User: I have a nanobody designed against biphenyl 2,3-dioxygenase from Chloroflexota, possibly just one domain of the protein.

Target: MSNERVASASDIPVGEVRVVECGGRSLAVSNVDGELYAIDNRCTHDDGPLGEGKLRNGRVICPRHGAAFDAKTGRVLSLPAVRNVQAFRVTVDGDDVFIDCEAAS

Starting nanobody: QVQLVESGGGLVQAGDSLRLSCAASGRSFSDYSLGWFRQAPGKERERVASIYSRDGSTDYADSVKGRFTISRDNAKRTLYLQMNTLKPEDTAVYYCAAWEYGGDNYWGQGTQVTVSS

Here is the predicted structure of the unmutated complex.
Amino acid sequence: MSNERVASASDIPVGEVRVVECGGRSLAVSNVDGELYAIDNRCTHDDGPLGEGKLRNGRVICPRHGAAFDAKTGRVLSLPAVRNVQAFRVTVDGDDVFIDCEAAS
Amino acid sequence: QVQLVESGGGLVQAGDSLRLSCAASGRSFSDYSLGWFRQAPGKERERVASIYSRDGSTDYADSVKGRFTISRDNAKRTLYLQMNTLKPEDTAVYYCAAWEYGGDNYWGQGTQVTVSS
């Protein structure tokens, strides 16, 4: 119903993660092998900005203390975080990236 | 790879102190960030305290600040948690953990702390 256009796909290269804004939320969008995935930008350990971190081996690694999350699902993978982050559905039409930031996946 | 063994848990009264220890074996202890986590019945594991390998900094859960102190002794390959002014709410299994930045986690088997009123 209300997917918001949040970015150009070309601005998120393979193997990289970027911060995008969607419906007043800050999200981390990762390009994993040519597919885009979105999780909440807020690390559950200390609110660190996940999209300013690194994408490695399918993991978004928080830049503060290295908590890691599955880029596709938001599942917590590395300490010191112990809680998952929310994942969001991403749709790509051409170079346009859309996210339904009201409907948690 | 590192193996971790906790000790020092037990049954105590509210207001008491306990000191938990975590002995590490395996590869280099000083390279790991270390922490204490706890799990009460029916709840998910929660971070209690961490000490980070990169800069030696510490952080604590709000519920334990001012009462608990984390420390490490690299020569003895041991992590400690000094728990003062214990409350019934601190009742949990306490786990020692070690991790590399963005990497694998290693967990001990846990030690029970029970605080009665």
């Amino acid at each position: 119903m209300s997917n918001e256009r949040v970015a150009s796909a070309s601005d998120i290269p393979v193997g990289e993660v970027r911060v995008v804004e969607c419906g007043g939320r800050s999200l981390a969008v990762s390009n994993v092998d040519g597919e885009l995935y979105a999780i909440d930008n807020r690390c559950t350990h200390d609110d660190g900005p996940l999209g300013e971190g690194k994408l490695r081996n399918g993991r978004v690694i928080c830049p503060r203390h290295g908590a890691a999350f599955d880029a596709k699902t938001g599942r917590v993978l590395s300490l010191p975080a112990v809680r998952n982050v929310q994942a969001f559905r991403v749709t790509v039409d051409g170079d346009d990236v859309f996210i339904d930031c009201e409907a948690a996946s | 790879q590192v193996q971790l063994v906790e000790s020092g848990g037990g049954l105590v009264q509210a207001g008491d102190s306990l000191r938990l220890s975590c002995a590490a074996s395996g590869r280099s202890f000083s390279d790991y960030s270390l922490g204490w986590f706890r799990q009460a019945p029916g709840k998910e594991r929660e971070r209690v305290a961490s000490i980070y390998s990169r800069d030696g900094s510490t952080d604590y859960a709000d519920s334990v600040k001012g009462r608990f102190t984390i420390s490490r002794d690299n020569a003895k390959r041991t992590l400690y948690l000094q728990m003062n002014t214990l409350k019934p709410e601190d009742t949990a299994v306490y786990y020692c953990a070690a991790w590399e930045y963005g990497g694998d986690n290693y967990w001990g088997q846990g030690t029970q702390v029970t605080v009665s009123s």

How does it sit?

Reply: Every structure and effect here is computed, and none rests on binding measurements. Numbering runs sequentially along each chain, without an antibody scheme.

The nanobody covers a site made mostly of loops. In CDR3, W99 lies against target L79 and P80, while Y101 reaches target I61 through G66. The backbones of G102 and G103 hydrogen-bond to target R59, G66 and S78, and N105 bonds to the target backbone at L77 and L79. In CDR2, Y52 and D59 both hydrogen-bond to target H45. From the framework, F37 and W107 help cover target L79, and E44 and R45 hold target R83.

User: What does W99->V do in CDR3?

Reply: It is predicted to be strongly deleterious. Tryptophan covers target L79 and P80 and hydrogen-bonds to the L79 backbone. Valine is much smaller and has no side-chain donor, which may explain why the mutant finds no reliable placement.

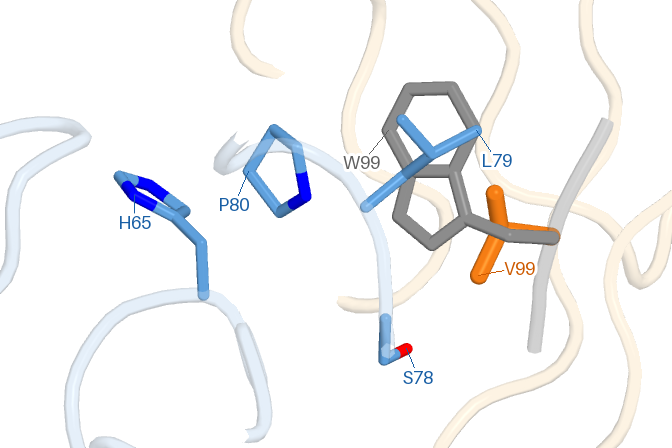
W99->V overlaid on the parent's pose near target L79 and P80, with the old side chain gray, the new one orange and target residues blue. Here and below, any dashes link polar atoms that lie close in one sampled model; some don't hold up in repeat predictions, and the text doesn't count them.

User: And Y101->T, further along that loop?

Reply: The modelled interaction gets weaker. Tyrosine rests against target I61, H65 and G66 and bonds to the backbone of C62 and P63. Threonine touches only G66, apparently too short to carry its hydroxyl that far.

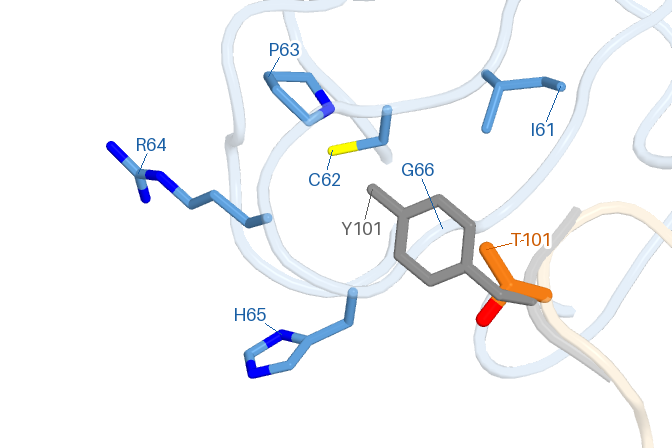
Y101->T beside target I61 through G66.

User: What about Y101->W?

Reply: This mutant scores above the start and becomes the parent sequence. Tryptophan gives up the tyrosine's hydrogen bonds but spreads over target I61, P63, R64, H65 and G66, suggesting that broad ring contact matters more here. Nanobody R47 and E100 also gain hydrogen bonds, to target H45 and S78 respectively.

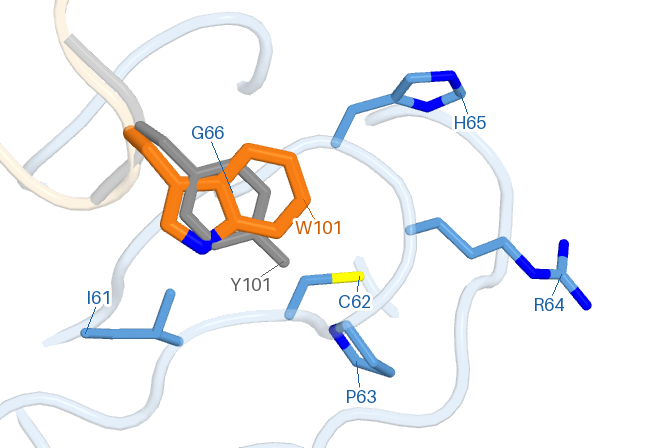
Y101->W with the target stretch from I61 to G66.

User: How does D59->E in CDR2 fare?

Reply: The predicted effect is positive, so E59 joins W101 in the parent sequence. With W101 present, the aspartate only grazes target H45 and H65. Glutamate's extra methylene seems to supply the reach for a hydrogen bond to H45, although it brings a negative charge near target D46. The new R47 and E100 bonds disappear, while nanobody R45 regains its backbone bond to target R83.

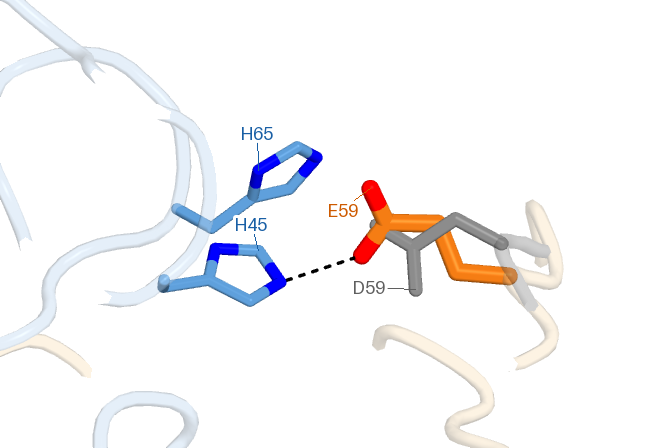
D59->E near target H45 and H65.

User: What happens with Y52->F, also in CDR2?

Reply: It is predicted to be neutral, and the parent keeps Y52. Phenylalanine loses the hydrogen bond to target H45 but still lies against H65 and P80, so the ring appears to matter more than the hydroxyl.

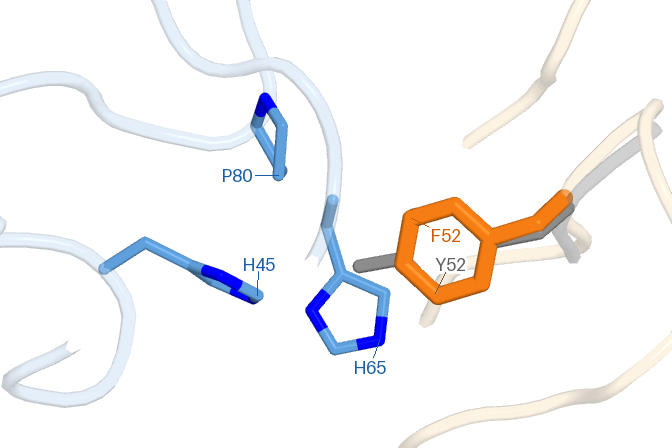
Y52->F among target H45, H65 and P80.

User: And E59->D/W99->Q together?

Reply: The pair scores far below the parent, with no dependable pose. Aspartate shortens the side chain that reaches target H45, and glutamine removes the ring over L79 and P80. The earlier parent with D59 does hold a pose, which casts suspicion on Q99, though that mutation is not tested alone.

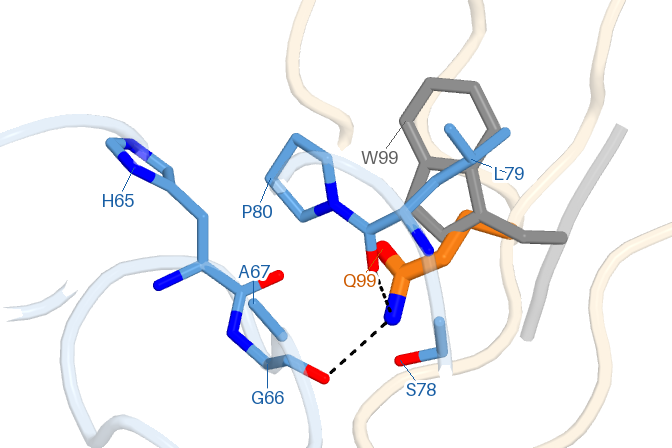
W99->Q near target S78, L79 and P80.

User: What is the outcome of Y52->R/E59->N?

Reply: This mutant is predicted to bind much more weakly, and it has no trustworthy placement. Both of the original side chains bond to target H45. Arginine replaces the ring against H65 and P80 with a flexible cation, and asparagine is shorter than glutamate and uncharged. Their effects cannot be separated.

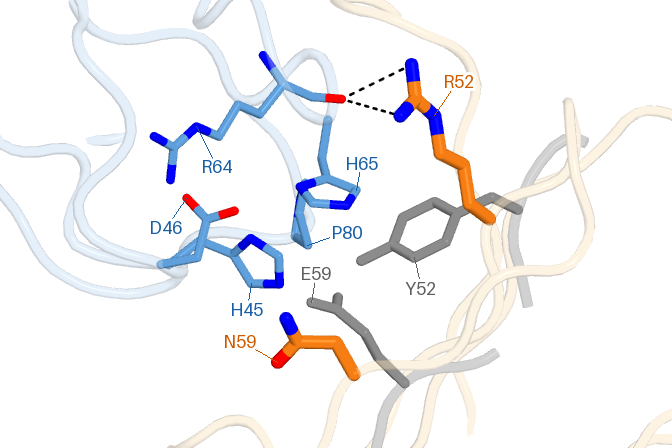
Y52->R/E59->N near target H45, D46, H65 and P80.

User: How about W101->K?

Reply: The predicted effect is strongly negative. Of the tryptophan's contacts with target P63 through G66, lysine keeps only G66, so length seems a poor substitute for a flat ring. Nanobody E44 and R45 also lose contacts with target R83, and G103 loses its bond to S78.

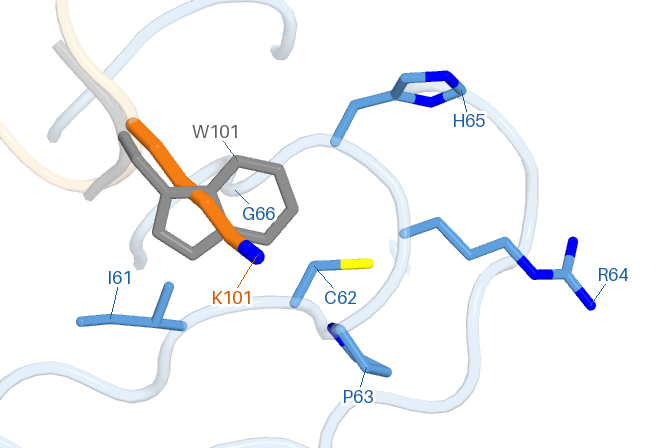
W101->K alongside target P63, R64, H65 and G66.

User: What does G103->S do in CDR3?

Reply: The modelled interaction gets much weaker. The glycine backbone hydrogen-bonds to target R59 and S78, which serine hardly reaches. Nanobody W99 and N105 also lose their bonds to the backbone of target L79 and L77, respectively. The loop probably needs glycine's small size or conformational freedom to settle here.

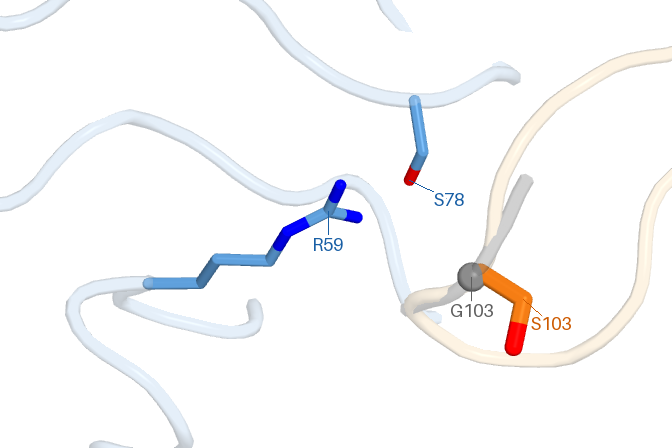
G103->S next to target R59 and S78.

User: And Y52->W/G103->S?

Reply: The combination is predicted to be highly deleterious, and no convincing pose emerges. It puts a bulkier ring where tyrosine meets target H45, H65 and P80, and replaces the glycine that bonds to R59 and S78. Since S103 alone carries a large penalty, this says little about W52.

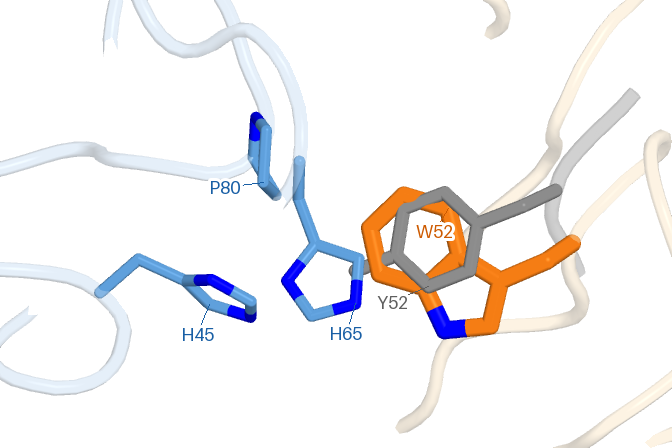
Y52->W near target H45, H65 and P80.

User: What about W101->S?

Reply: It scores far below the parent. Serine only brushes target I61 and G66, leaving the tryptophan's contacts with P63, R64 and H65 unreplaced. Together with threonine and lysine, it points to a need for a large aromatic side chain.

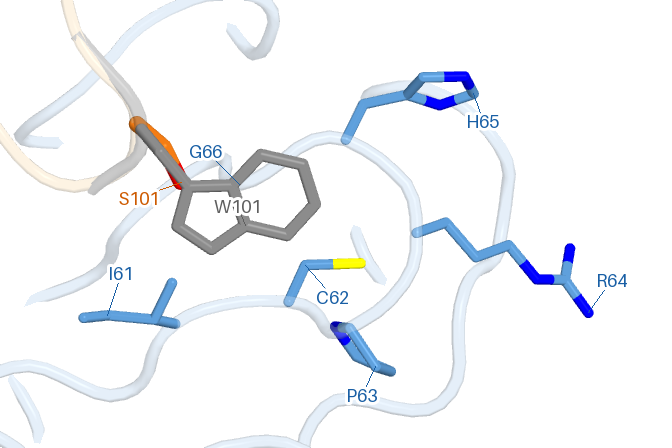
W101->S facing target I61 through G66.

User: How does Y52->L compare?

Reply: The mutant is predicted to bind far more weakly. Leucine still touches target H65 but loses P80 and the H45 bond. Nanobody E59 gains a bond to H65, while R45 loses its bond to target R83. Since phenylalanine manages without the H45 bond, the likelier problem is the missing ring between H65 and P80.

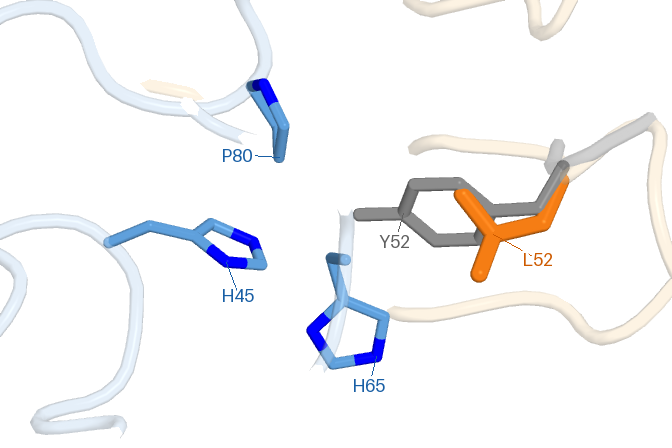
Y52->L with target H45, H65 and P80.

User: What comes of Y52->H/G102->D?

Reply: The predicted effect is large and negative. Histidine keeps the contacts with target H65 and P80 but not the H45 bond. Aspartate preserves the glycine's backbone bond with target G66, touches I61 and forms a salt bridge with R59. However, nanobody R45, W99 and G103 lose their bonds to target R83, L79 and S78, respectively. The salt bridge may come at the cost of the loop's fit, but this mutant alone cannot assign the loss to either mutation.

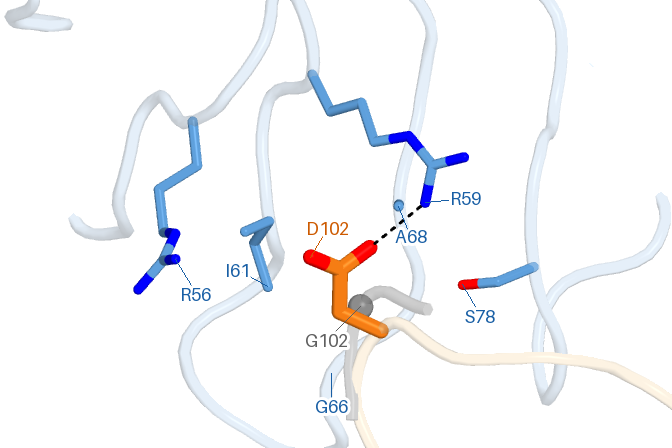
G102->D near target R59, I61, G66 and S78.

User: And S50->P/S53->A in CDR2?

Reply: The modelled interaction gets stronger, and both mutations enter the parent sequence. Neither position makes a lasting contact with the target, before or after, so direct contacts do not explain the gain. Nanobody R47 now bonds to the backbone of target H45 and P80 and rests against P80, and E59 is no longer close to target D46. A subtle reshaping around CDR2 is plausible, but neither mutation can be credited alone.

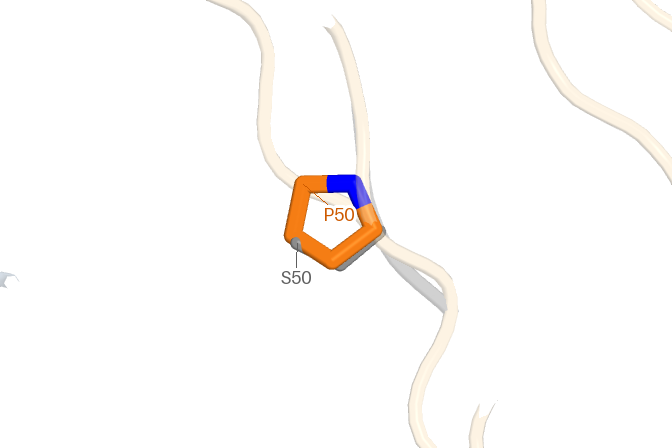
S50->P, with no target residue near enough to be drawn.

User: What about G102->N/G103->L?

Reply: This mutant scores far below the new parent. N102 keeps the backbone bonds to target R59 and G66 and touches I61, but loses the bond to S78. L103 makes scant contact with R59 and S78, where glycine bonds to both, and nanobody W99 loses its bond to target L79. The pattern resembles G103->S and suggests that side chains disturb this turn, though the two mutations are not separated.

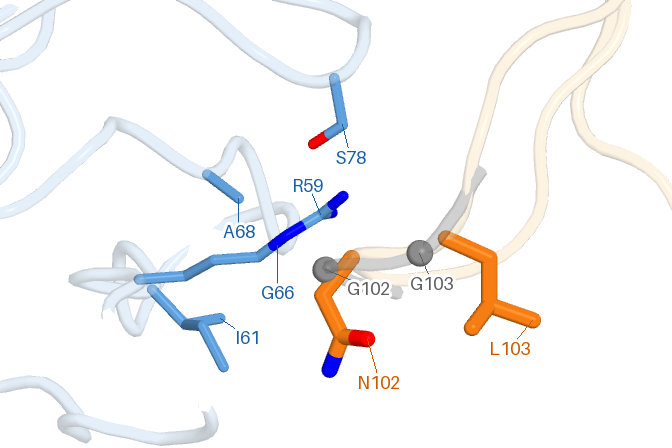
G102->N/G103->L near target R59, I61, G66 and S78.

User: What does Y52->H do alone?

Reply: It is predicted to be neutral, so Y52 stays. Like phenylalanine, histidine retains target H65 and P80 without bonding to H45. Nanobody G102 loses its bond to target S78 at no evident cost. This implicates D102 in the earlier Y52->H/G102->D result, although the parent has changed since then.

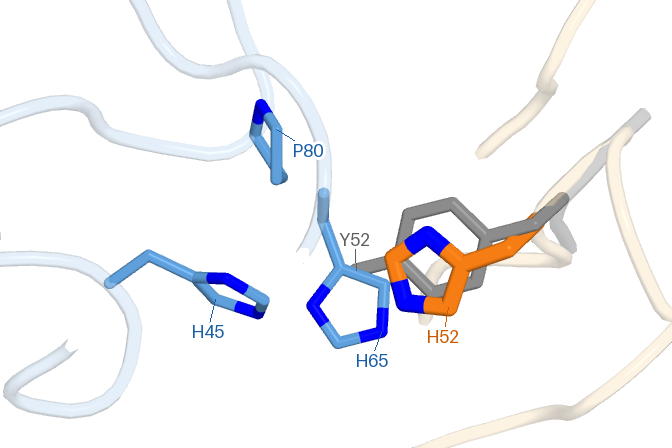
Y52->H beside target H45, H65 and P80.

User: Which design is best overall?

Reply: It carries S50->P/S53->A/D59->E/Y101->W and is predicted to bind much more tightly than the start, with a confidently modelled interface.

Final nanobody: QVQLVESGGGLVQAGDSLRLSCAASGRSFSDYSLGWFRQAPGKERERVAPIYARDGSTEYADSVKGRFTISRDNAKRTLYLQMNTLKPEDTAVYYCAAWEWGGDNYWGQGTQVTVSS

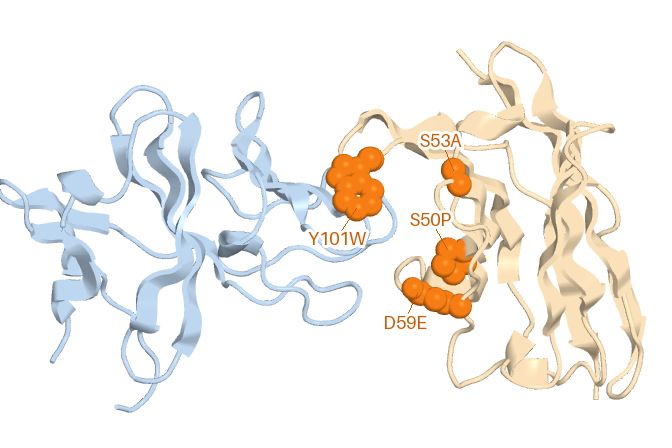
The final complex, with the target pale blue, the nanobody pale orange and the side chains that differ from the start as orange spheres.

User: So what does this target want from a binder?

Reply: The predictions favor aromatic rings at three nanobody positions: W99 over target L79 and P80, W101 across target P63 through G66, and a ring at 52 against target H65 and P80, where tyrosine, phenylalanine and histidine perform about equally. They favor glycine at 103, and probably at 102, letting the backbone bond to target R59, G66 and S78. Glutamate at 59 is preferred to aspartate for reaching target H45, and P50 with A53 helps as a pair, apparently indirectly.

Around this core, nanobody F37, N105 and W107 surround target L79, E44 and R45 hold target R83, R47 meets target H45 and P80, and D104 forms a salt bridge with target R59. None of these supporting positions is mutated, so their individual importance is unknown.

The predictions argue against replacing the three rings with small or non-aromatic side chains, and against adding side chains to the glycine turn, even one that offers a salt bridge.